# A minibinder against a bacterial response regulator

The starting design is an 84-residue minibinder with four helices, set against a two-component system response regulator from Pseudomonadota. The structures and binding effects described here are all computed, not measured.

Target: MTSDTINNKHRPAQVLLVEDNYGDILLTRRAFADAKISNDLHVAASGEEAVEMLYKKGAWENSPTPDLILLDLNLPGMSGQDVLKLIKQDDLLKKIPVVILSSSKADQDVVKSYNLHANGYVVKPVSLENFSEVVQKLEQFWFSLVVLPCPSADESDM

Starting binder: MSEKEKALKGLQVLYERKDSFTDEQSVKQSENSIRFIAEGLGDKESAENLKENLEEAKKEGLLRQFLIAQIFSLILIIFFASNQ

Modelled complex:
Amino acid sequence: MTSDTINNKHRPAQVLLVEDNYGDILLTRRAFADAKISNDLHVAASGEEAVEMLYKKGAWENSPTPDLILLDLNLPGMSGQDVLKLIKQDDLLKKIPVVILSSSKADQDVVKSYNLHANGYVVKPVSLENFSEVVQKLEQFWFSLVVLPCPSADESDM
Amino acid sequence: MSEKEKALKGLQVLYERKDSFTDEQSVKQSENSIRFIAEGLGDKESAENLKENLEEAKKEGLLRQFLIAQIFSLILIIFFASNQ
Repeated sequence: MTSDTINNKHRPAQVLLVEDNYGDILLTRRAFADAKISNDLHVAASGEEAVEMLYKKGAWENSPTPDLILLDLNLPGMSGQDVLKLIKQDDLLKKIPVVILSSSKADQDVVKSYNLHANGYVVKPVSLENFSEVVQKLEQFWFSLVVLPCPSADESDM
Repeated sequence: MSEKEKALKGLQVLYERKDSFTDEQSVKQSENSIRFIAEGLGDKESAENLKENLEEAKKEGLLRQFLIAQIFSLILIIFFASNQ
């Protein structure tokens, strides 16, 4: 039985939010608290703190490696572009997906002009009315990329 | 079930199956879906970036990571749009 006390396949997604705006932090916490995907949200309020967390330095020595980074470009001190550059230049960190939180489309152009690529962008403010249709398109797209294993009948027969 | 709840449930199912990826030809057949998703996320330029990132992720064996990024991006979109 692989479903014993460790339960590693059900561990929360480790999400690092790099954001200094208190209101945006609270909205993101609310979004992930209400999401149906189990997650732990870690917040770095500056680029310098994000780098310390990613390299497990100082107070962050025991921090988990994130499964996802949400990165605001507008940070005090070390810019979000600098953080993205460090992530993408590191052979281990570059494998972590990065989603940019942007206030404008101009921010995307700046990132691209430095030949840096994020794994996604969320432009604030947001207007979208057809959520389930967008998700259905993503689902169709994703299922067309893979032969999904049938959910194992042996979960109940083990 | 509301539009929001249906969407979040769909994302949950996708996340539970994120480790199941093998077929190269499907990316080309999904270009219209990619464009629709990116434009629904609010940015036509994001559609081109999504396509480029998808092709690179496929070459590098990082499709799972790409899916995770899209799933959580949509979670944020759903909540930000609902609360705006």

Binder helix 4 lays Phe72, Ile75, Leu76, Ile77, Phe79 and Phe80 across a largely hydrophobic target surface that includes Leu27, Ala31, Phe32, Leu68 and Val122. Binder helices 1 and 2 meet the target helix carrying Phe131, Leu138, Phe141 and Trp142. Each step edits the best design so far, called the template.

## Helix 4 and its flanking contacts

Step 1 is Asp43His+Ile78Met+Phe79Arg. Asp43 forms a salt bridge with target Lys105, Ile78 touches target Phe131, and Phe79 rests on target Ala31 and Asp34. Predicted binding drops. The pose shifts, Met78 keeps its partner, and His43 trades the salt bridge for target Val123. Arg79 pairs with target Asp34 but also approaches target Arg30, so repulsion may offset the new attraction.

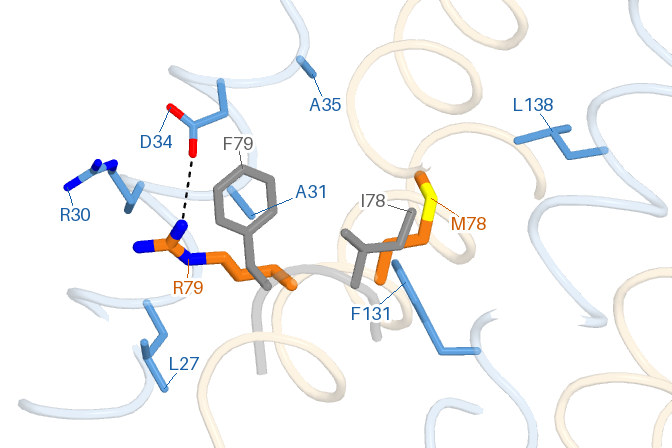
Phe79Arg and Ile78Met near target Arg30, Asp34 and Phe131, with old side chains gray, new ones orange and target residues blue. The close-ups each come from a single predicted structure, whose polar contacts are dashed; the text goes by what most predictions agree on, which may be fewer bonds.

Step 2, Ala7Lys+Leu8Phe+Asn49Ser, replaces residues that touch target Phe131, touch Lys36 and graze Lys112, respectively. The variant is predicted to engage far less strongly than the template. No reliable pose emerges, so contacts cannot identify the cause.

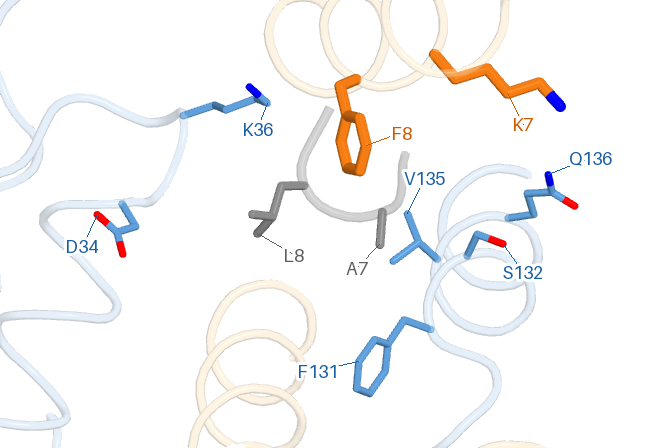
Ala7Lys and Leu8Phe, overlaid on the template's pose, near target Lys36 and Phe131.

Step 3 is Phe21Leu+Ser30Ala+Phe80Tyr. Phe21 contacts target Trp142 and Val146, Ser30 meets target Phe141 and hydrogen-bonds to Ser144, and Phe80 covers target Leu27, Val122 and Val126. The edits make little difference to modelled binding, and the template stays. In a shifted pose, Leu21 and Ala30 have no lasting partners, while Tyr80 keeps both valines and adds target Lys124. This site seems to accept another aromatic ring.

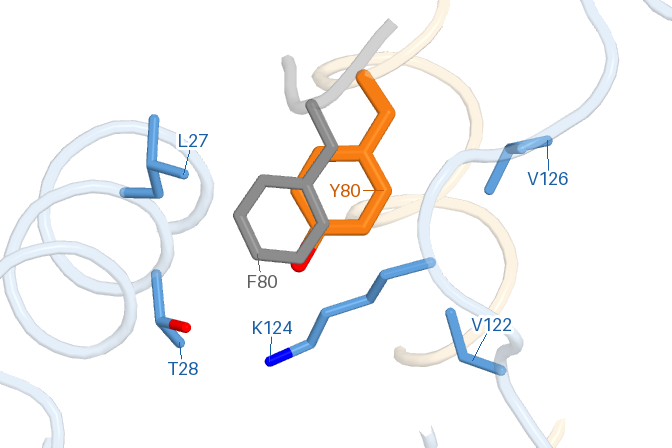
Phe80Tyr beside target Val122, Lys124 and Val126.

Step 4 is Phe66Tyr+Ile77Val+Phe80Met. Besides Phe80, it alters Phe66, on target Trp142, and Ile77, on target Val122, Val126 and Leu128. The computed outcome is a loss. The binder shifts and Tyr66 moves to target Asn119. Val77 retains only Val122, while Met80 loses that residue, so thinner hydrophobic coverage may be responsible.

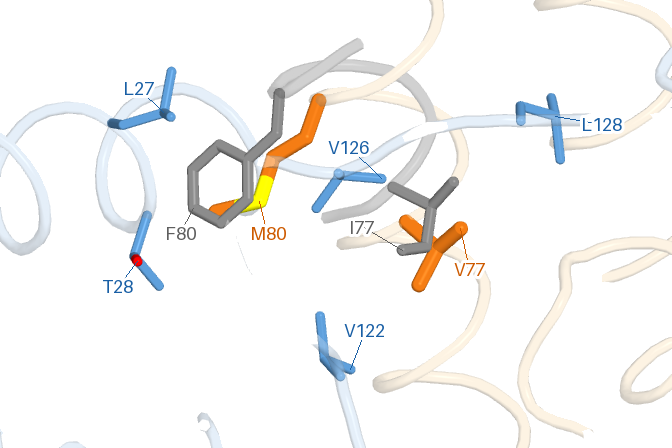
Phe80Met and Ile77Val near target Leu27, Val122 and Val126.

Step 5, Tyr15Ile+Leu74Ile+Phe80Leu, changes the residues lying on target Ile37, Val134 and the Leu27 patch. Together, the edits appear to strongly disfavor binding in the model. With no dependable pose, the cause is unclear, although all three new side chains are hydrophobic.

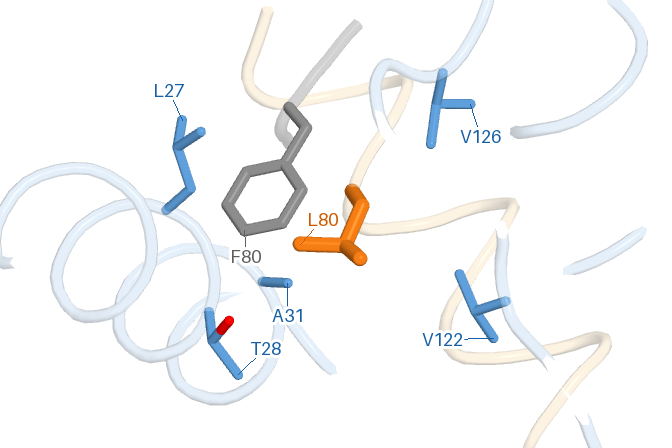
Phe80Leu near target Leu27, Val122 and Val126.

Step 6, Phe21Pro+Ile77Leu+Phe80Met, revisits the contact with target Trp142 and Val146 and the pair covering target Val122 and Val126. Relative to the template, the predicted association weakens greatly. Pro21 has no stable partner, Leu77 loses target Leu128, and Met80 leaves both valines, touching target Leu27 and Lys124. A flexible chain may substitute poorly for the ring, though proline could also disturb its loop.

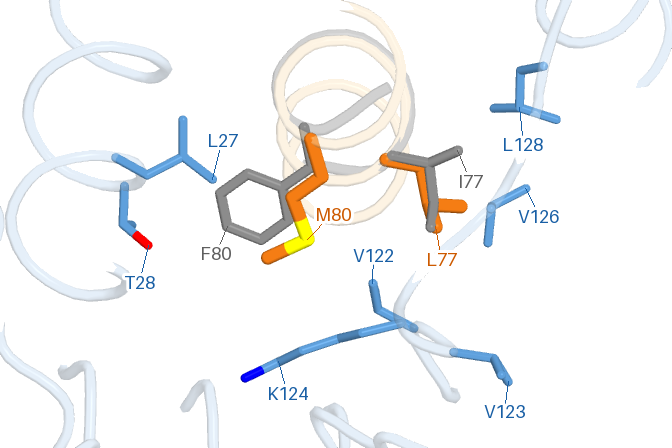
Phe80Met and Ile77Leu near target Leu27, Val122, Lys124 and Val126.

## Helix 1 and the edges of the interface

Step 7 is Glu3His+Glu45Tyr+Gln65Ile. Glu3 hydrogen-bonds to target Ser132, Glu45 grazes target Lys112, and Gln65 rests on target Pro97. Modelled binding drops sharply. No trustworthy pose is found, leaving the loss unexplained.

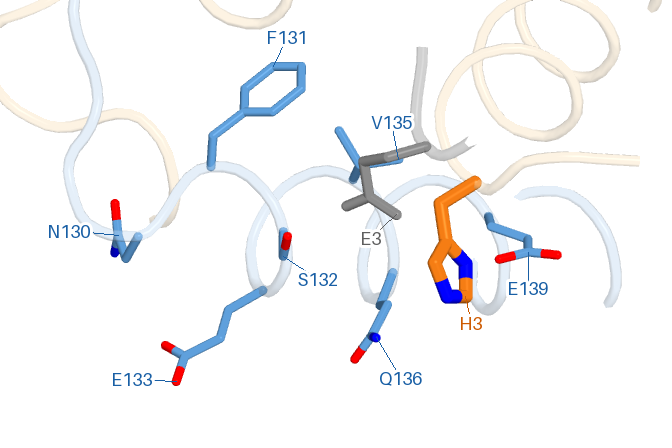
Glu3His near target Ser132, Val135 and Glu139.

Step 8 is Leu14Glu+Phe79Tyr+Ser82Asp. Leu14 sits against target Leu138, Glu139 and Trp142, Phe79 against target Ala31 and Asp34, and Ser82 just reaches target Phe131. The variant is expected to engage less strongly than the template. In a shifted pose, Tyr79 hydrogen-bonds to Asp34 and Asp82 remains peripheral. Glu14 exchanges its partners for target Leu145, plausibly because a carboxylate suits neither hydrophobic residues nor the acidic Glu139.

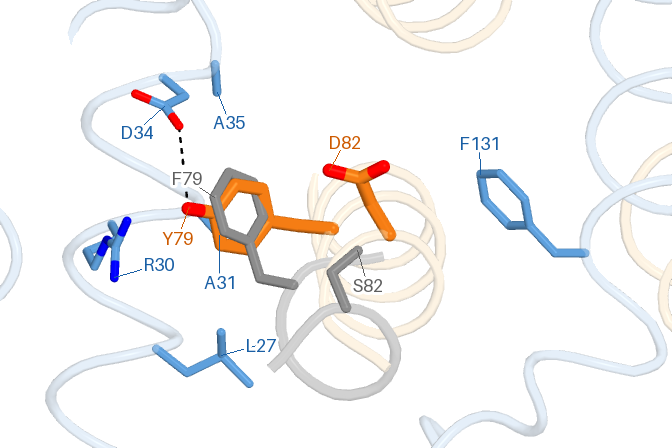
Phe79Tyr and Ser82Asp near target Arg30, Asp34 and Phe131.

Step 9 is Ala7Glu+Ser20His+Phe66Met. Ala7 touches target Phe131, Ser20 brushes target Val146 and Val147, and Phe66 lies on target Trp142. The binder is predicted to bind about as well as before, so the edits are set aside. Glu7 hydrogen-bonds to target Ser132, His20 makes a backbone hydrogen bond with Val147, and Met66 keeps Trp142. Lost packing by binder Leu11 and Leu14 may cancel these gains.

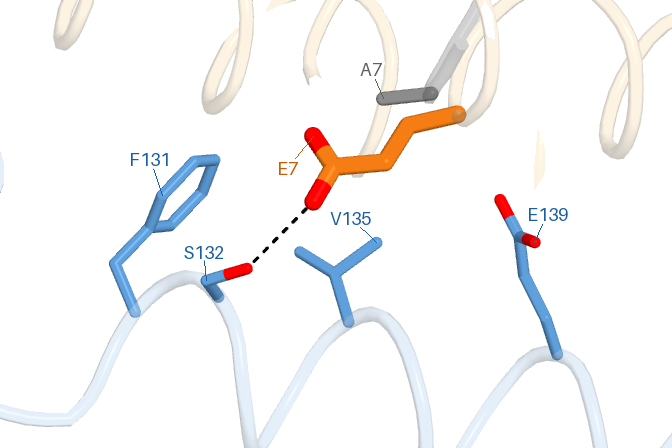
Ala7Glu near target Phe131, Ser132 and Val135.

Step 10 is Phe21Leu+Ser26Phe+Ser46Glu. Phe21 lies on target Trp142 and Val146, Ser26 skims target Ser144 and Leu145, and Ser46 skims target Gln108. The computed outcome is a large loss, with no convincing pose. Because Phe21Leu was tolerated in step 3, suspicion falls on the enlarged side chains at 26 and 46, or on the combination.

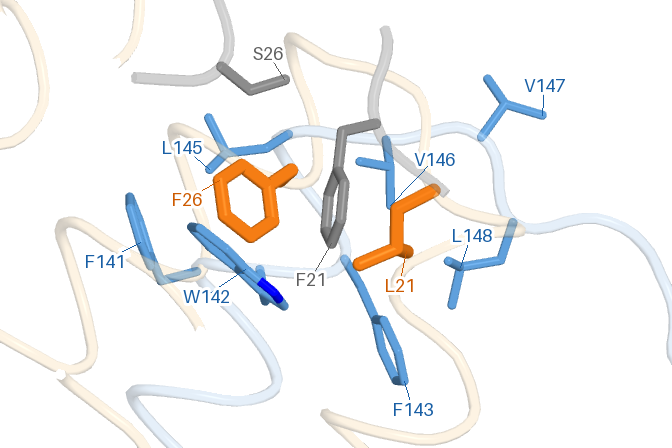
Phe21Leu and Ser26Phe, overlaid on the template's pose, near target Trp142, Leu145 and Val146.

Step 11 is Lys9Glu+Gln12Arg+Ser20Lys. Lys9 and Gln12 touch target Lys36, Gln12 also hydrogen-bonding to its backbone, while Ser20 brushes target Val146 and Val147. The set appears roughly neutral for predicted binding and is not kept. Glu9 only grazes Lys36, Lys20 has no steady partner, and Arg12 loses the hydrogen bond but adds target Ile37. This edge seems tolerant of different polar side chains.

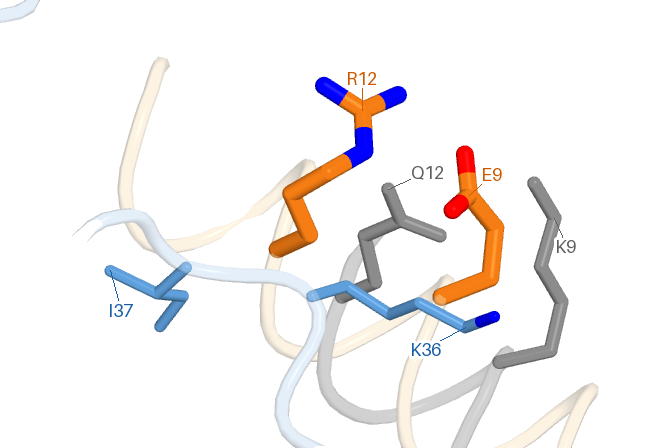
Gln12Arg and Lys9Glu beside target Lys36 and Ile37.

## Around the target's Phe131 helix

Step 12 is Ser20Glu+Leu41Phe+Ala81Ser. Ser20 has only its glancing contacts, Leu41 has no regular partner, and Ala81 touches target Phe131. Relative to the template, the modelled association strengthens, and this variant becomes the template. Phe41 and Ser81 both reach target Leu128, Ser81 keeps Phe131, and Glu20 makes no lasting contact. The added packing may explain the gain, though no edit is isolated. The pose also shifts, taking binder Glu3 from target Ser132 to near the like-charged Glu139.

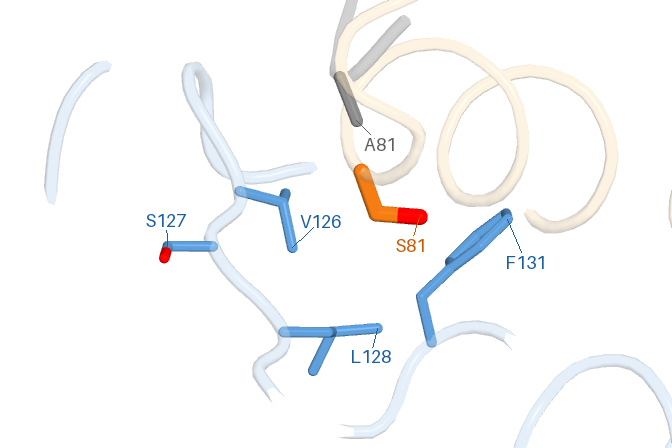
Ala81Ser beside target Leu128 and Phe131.

Step 13 is Glu39Trp+Phe66Tyr+Phe79Val. Glu39 has no steady partner, Phe66 now rests on target Asn119, and Phe79 spans target Arg30, Ala31 and Asp34. Predicted binding falls steeply. The pose moves, Trp39 finds no partner, and Tyr66 adds target Trp142. Val79 keeps only Ala31, suggesting that it is too short to cover this helix face.

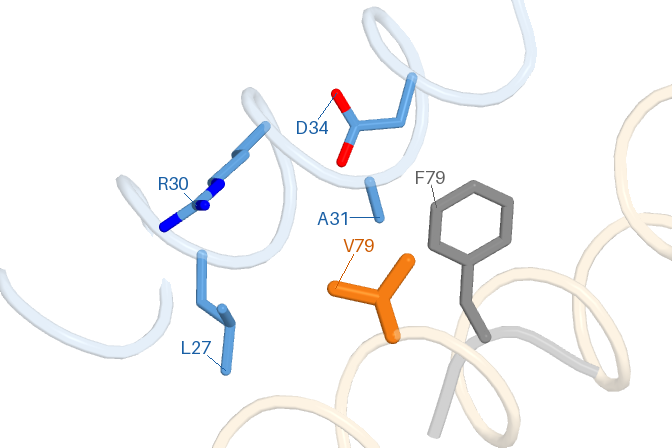
Phe79Val near target Arg30, Ala31 and Asp34.

Step 14 is Glu3Lys+Phe21Leu+Gln29Ala. Glu3 touches target Val135 and Gln136 close to Glu139, Phe21 now lacks a stable partner, and Gln29 grazes target Trp142 and Leu145. The variant is predicted to engage more strongly and becomes the template. Lys3 lies against Val135 and Glu139, Leu21 reaches target Leu148, and Ala29 stays marginal. Relief of charge repulsion is a plausible contributor, although all three edits share the result.

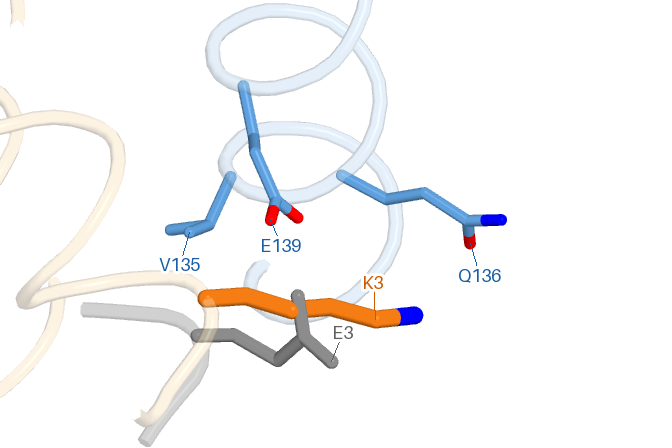
Glu3Lys beside target Val135, Gln136 and Glu139.

## The target's strands and neighboring helix faces

Step 15 is Lys3Asp+Ser73Ile+Phe80Met. Lys3 touches target Val135 and Glu139, Ser73 skims the target strands at Val99 and Gly120 to Val122, and Phe80 covers target Leu27, Val122, Lys124 and Pro125. The edits worsen modelled binding. Ile73 settles onto the strands, but Asp3 loses Glu139 and Met80 touches only target Val126. Restoring an acid and removing the ring may outweigh the added packing.

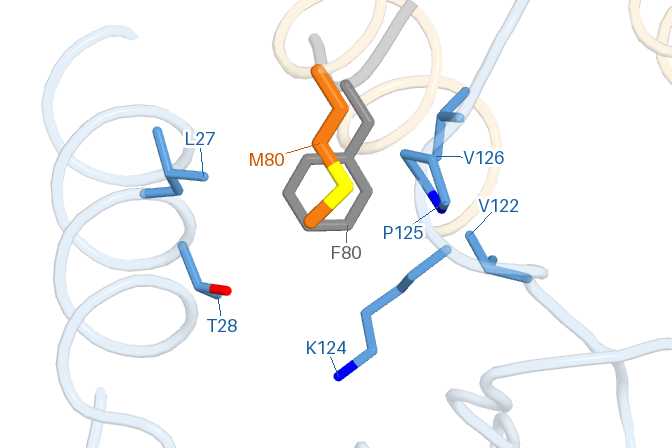
Phe80Met near target Leu27, Val122, Pro125 and Val126.

Step 16 is Glu20Leu+Leu21Ile+Leu50Glu. Glu20 has no regular contact, Leu21 meets target Leu148, and Leu50 rests on target Asn119 and Tyr121. The predicted outcome is a loss. Leu20 finds target Pro151, but Ile21 disengages and Glu50 keeps only Tyr121. Placing a charge against that ring may be costly.

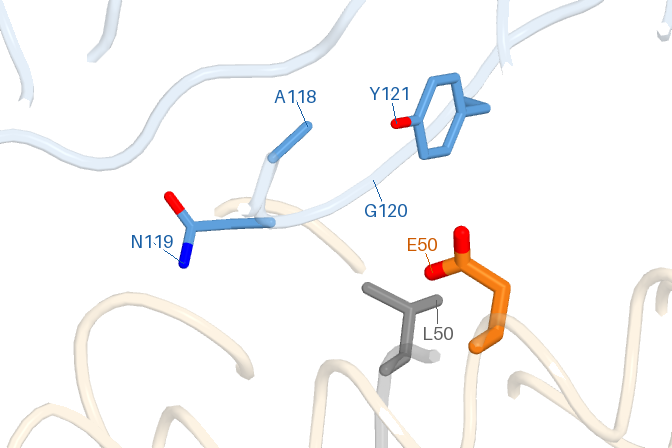
Leu50Glu beside target Asn119 and Tyr121.

Step 17 is Gln25Arg+Asn32Asp+Phe36Trp. Gln25 brushes target Pro149, Asn32 lies on target Phe141 and Leu145, and Phe36 on target Val134, Lys137 and Leu138. As a group, the edits appear to disfavor binding in the model. Arg25 reaches target Leu145 and Leu148, Asp32 loses Leu145, and Trp36 swaps Val134 for Phe141. A charge and a bulkier ring may fit this mostly nonpolar face less well.

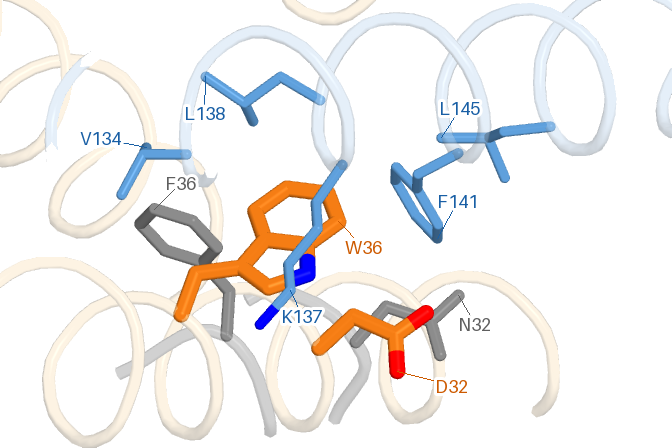
Phe36Trp and Asn32Asp near target Val134, Leu138, Phe141 and Leu145.

Step 18 is Lys3Gly+Asp43Gly+Ile68Lys. Lys3 rests on target Val135 and Glu139, Asp43 now only grazes target Lys105 and Gln108, and Ile68 grazes target Asp67 and Leu68. Relative to the template, the computed association weakens greatly. Gly3 hardly reaches its partners, Gly43 has none, and Lys68 just brushes Asp67. Lost packing and glycine's tendency to loosen helices may contribute, though these small contact changes do not fully explain the drop.

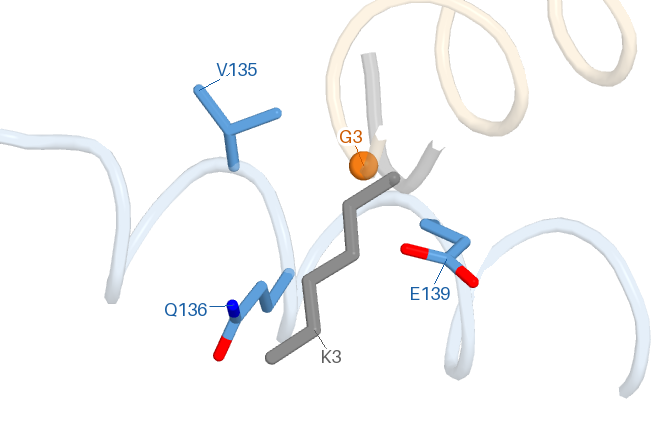
Lys3Gly near target Val135, Gln136 and Glu139.

## What the target wants from a binder

The best design comes from step 14 and carries Glu3Lys+Ser20Glu+Phe21Leu+Gln29Ala+Leu41Phe+Ala81Ser. It is predicted to bind far better than the start, with a confidently modelled interface.

Final binder: MSKKEKALKGLQVLYERKDELTDEQSVKASENSIRFIAEGFGDKESAENLKENLEEAKKEGLLRQFLIAQIFSLILIIFFSSNQ

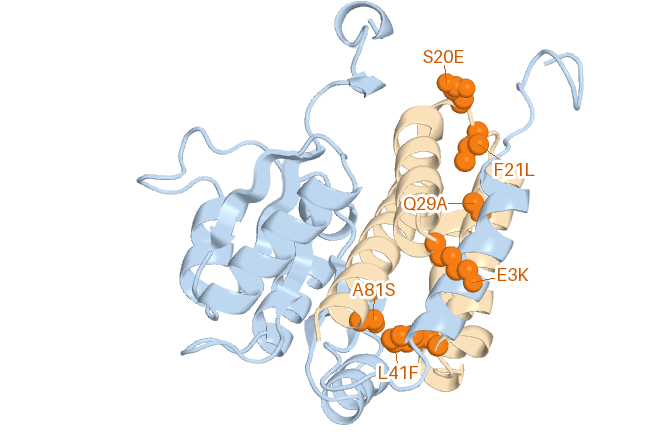
The final complex, with the target pale blue, the binder pale orange and side chains that differ from the start as orange spheres.

The predictions favor a hydrophobic helix 4 at the center. Binder Phe72, Ile75 and Leu76, never edited, surround target Phe32, while Ile77 meets target Val122. Position 80 seems to want an aromatic ring over target Leu27 and Val122, since tyrosine is tolerated and every variant with methionine or leucine fares worse. At 79, phenylalanine is preferred to arginine, tyrosine or valine, even when the replacement bonds to target Asp34.

Around that core, the predictions favor binder Leu14 on target Trp142, Phe36 and Phe41 by target Val134, Leu50 on target Tyr121, and a small residue at 81 beside target Phe131. Near target Glu139, lysine is the favored choice at binder position 3. They argue against shrinking the central side chains, putting acids on nonpolar patches, or trading packing for an extra polar bond. Because every step combines edits, each of these preferences remains an inference.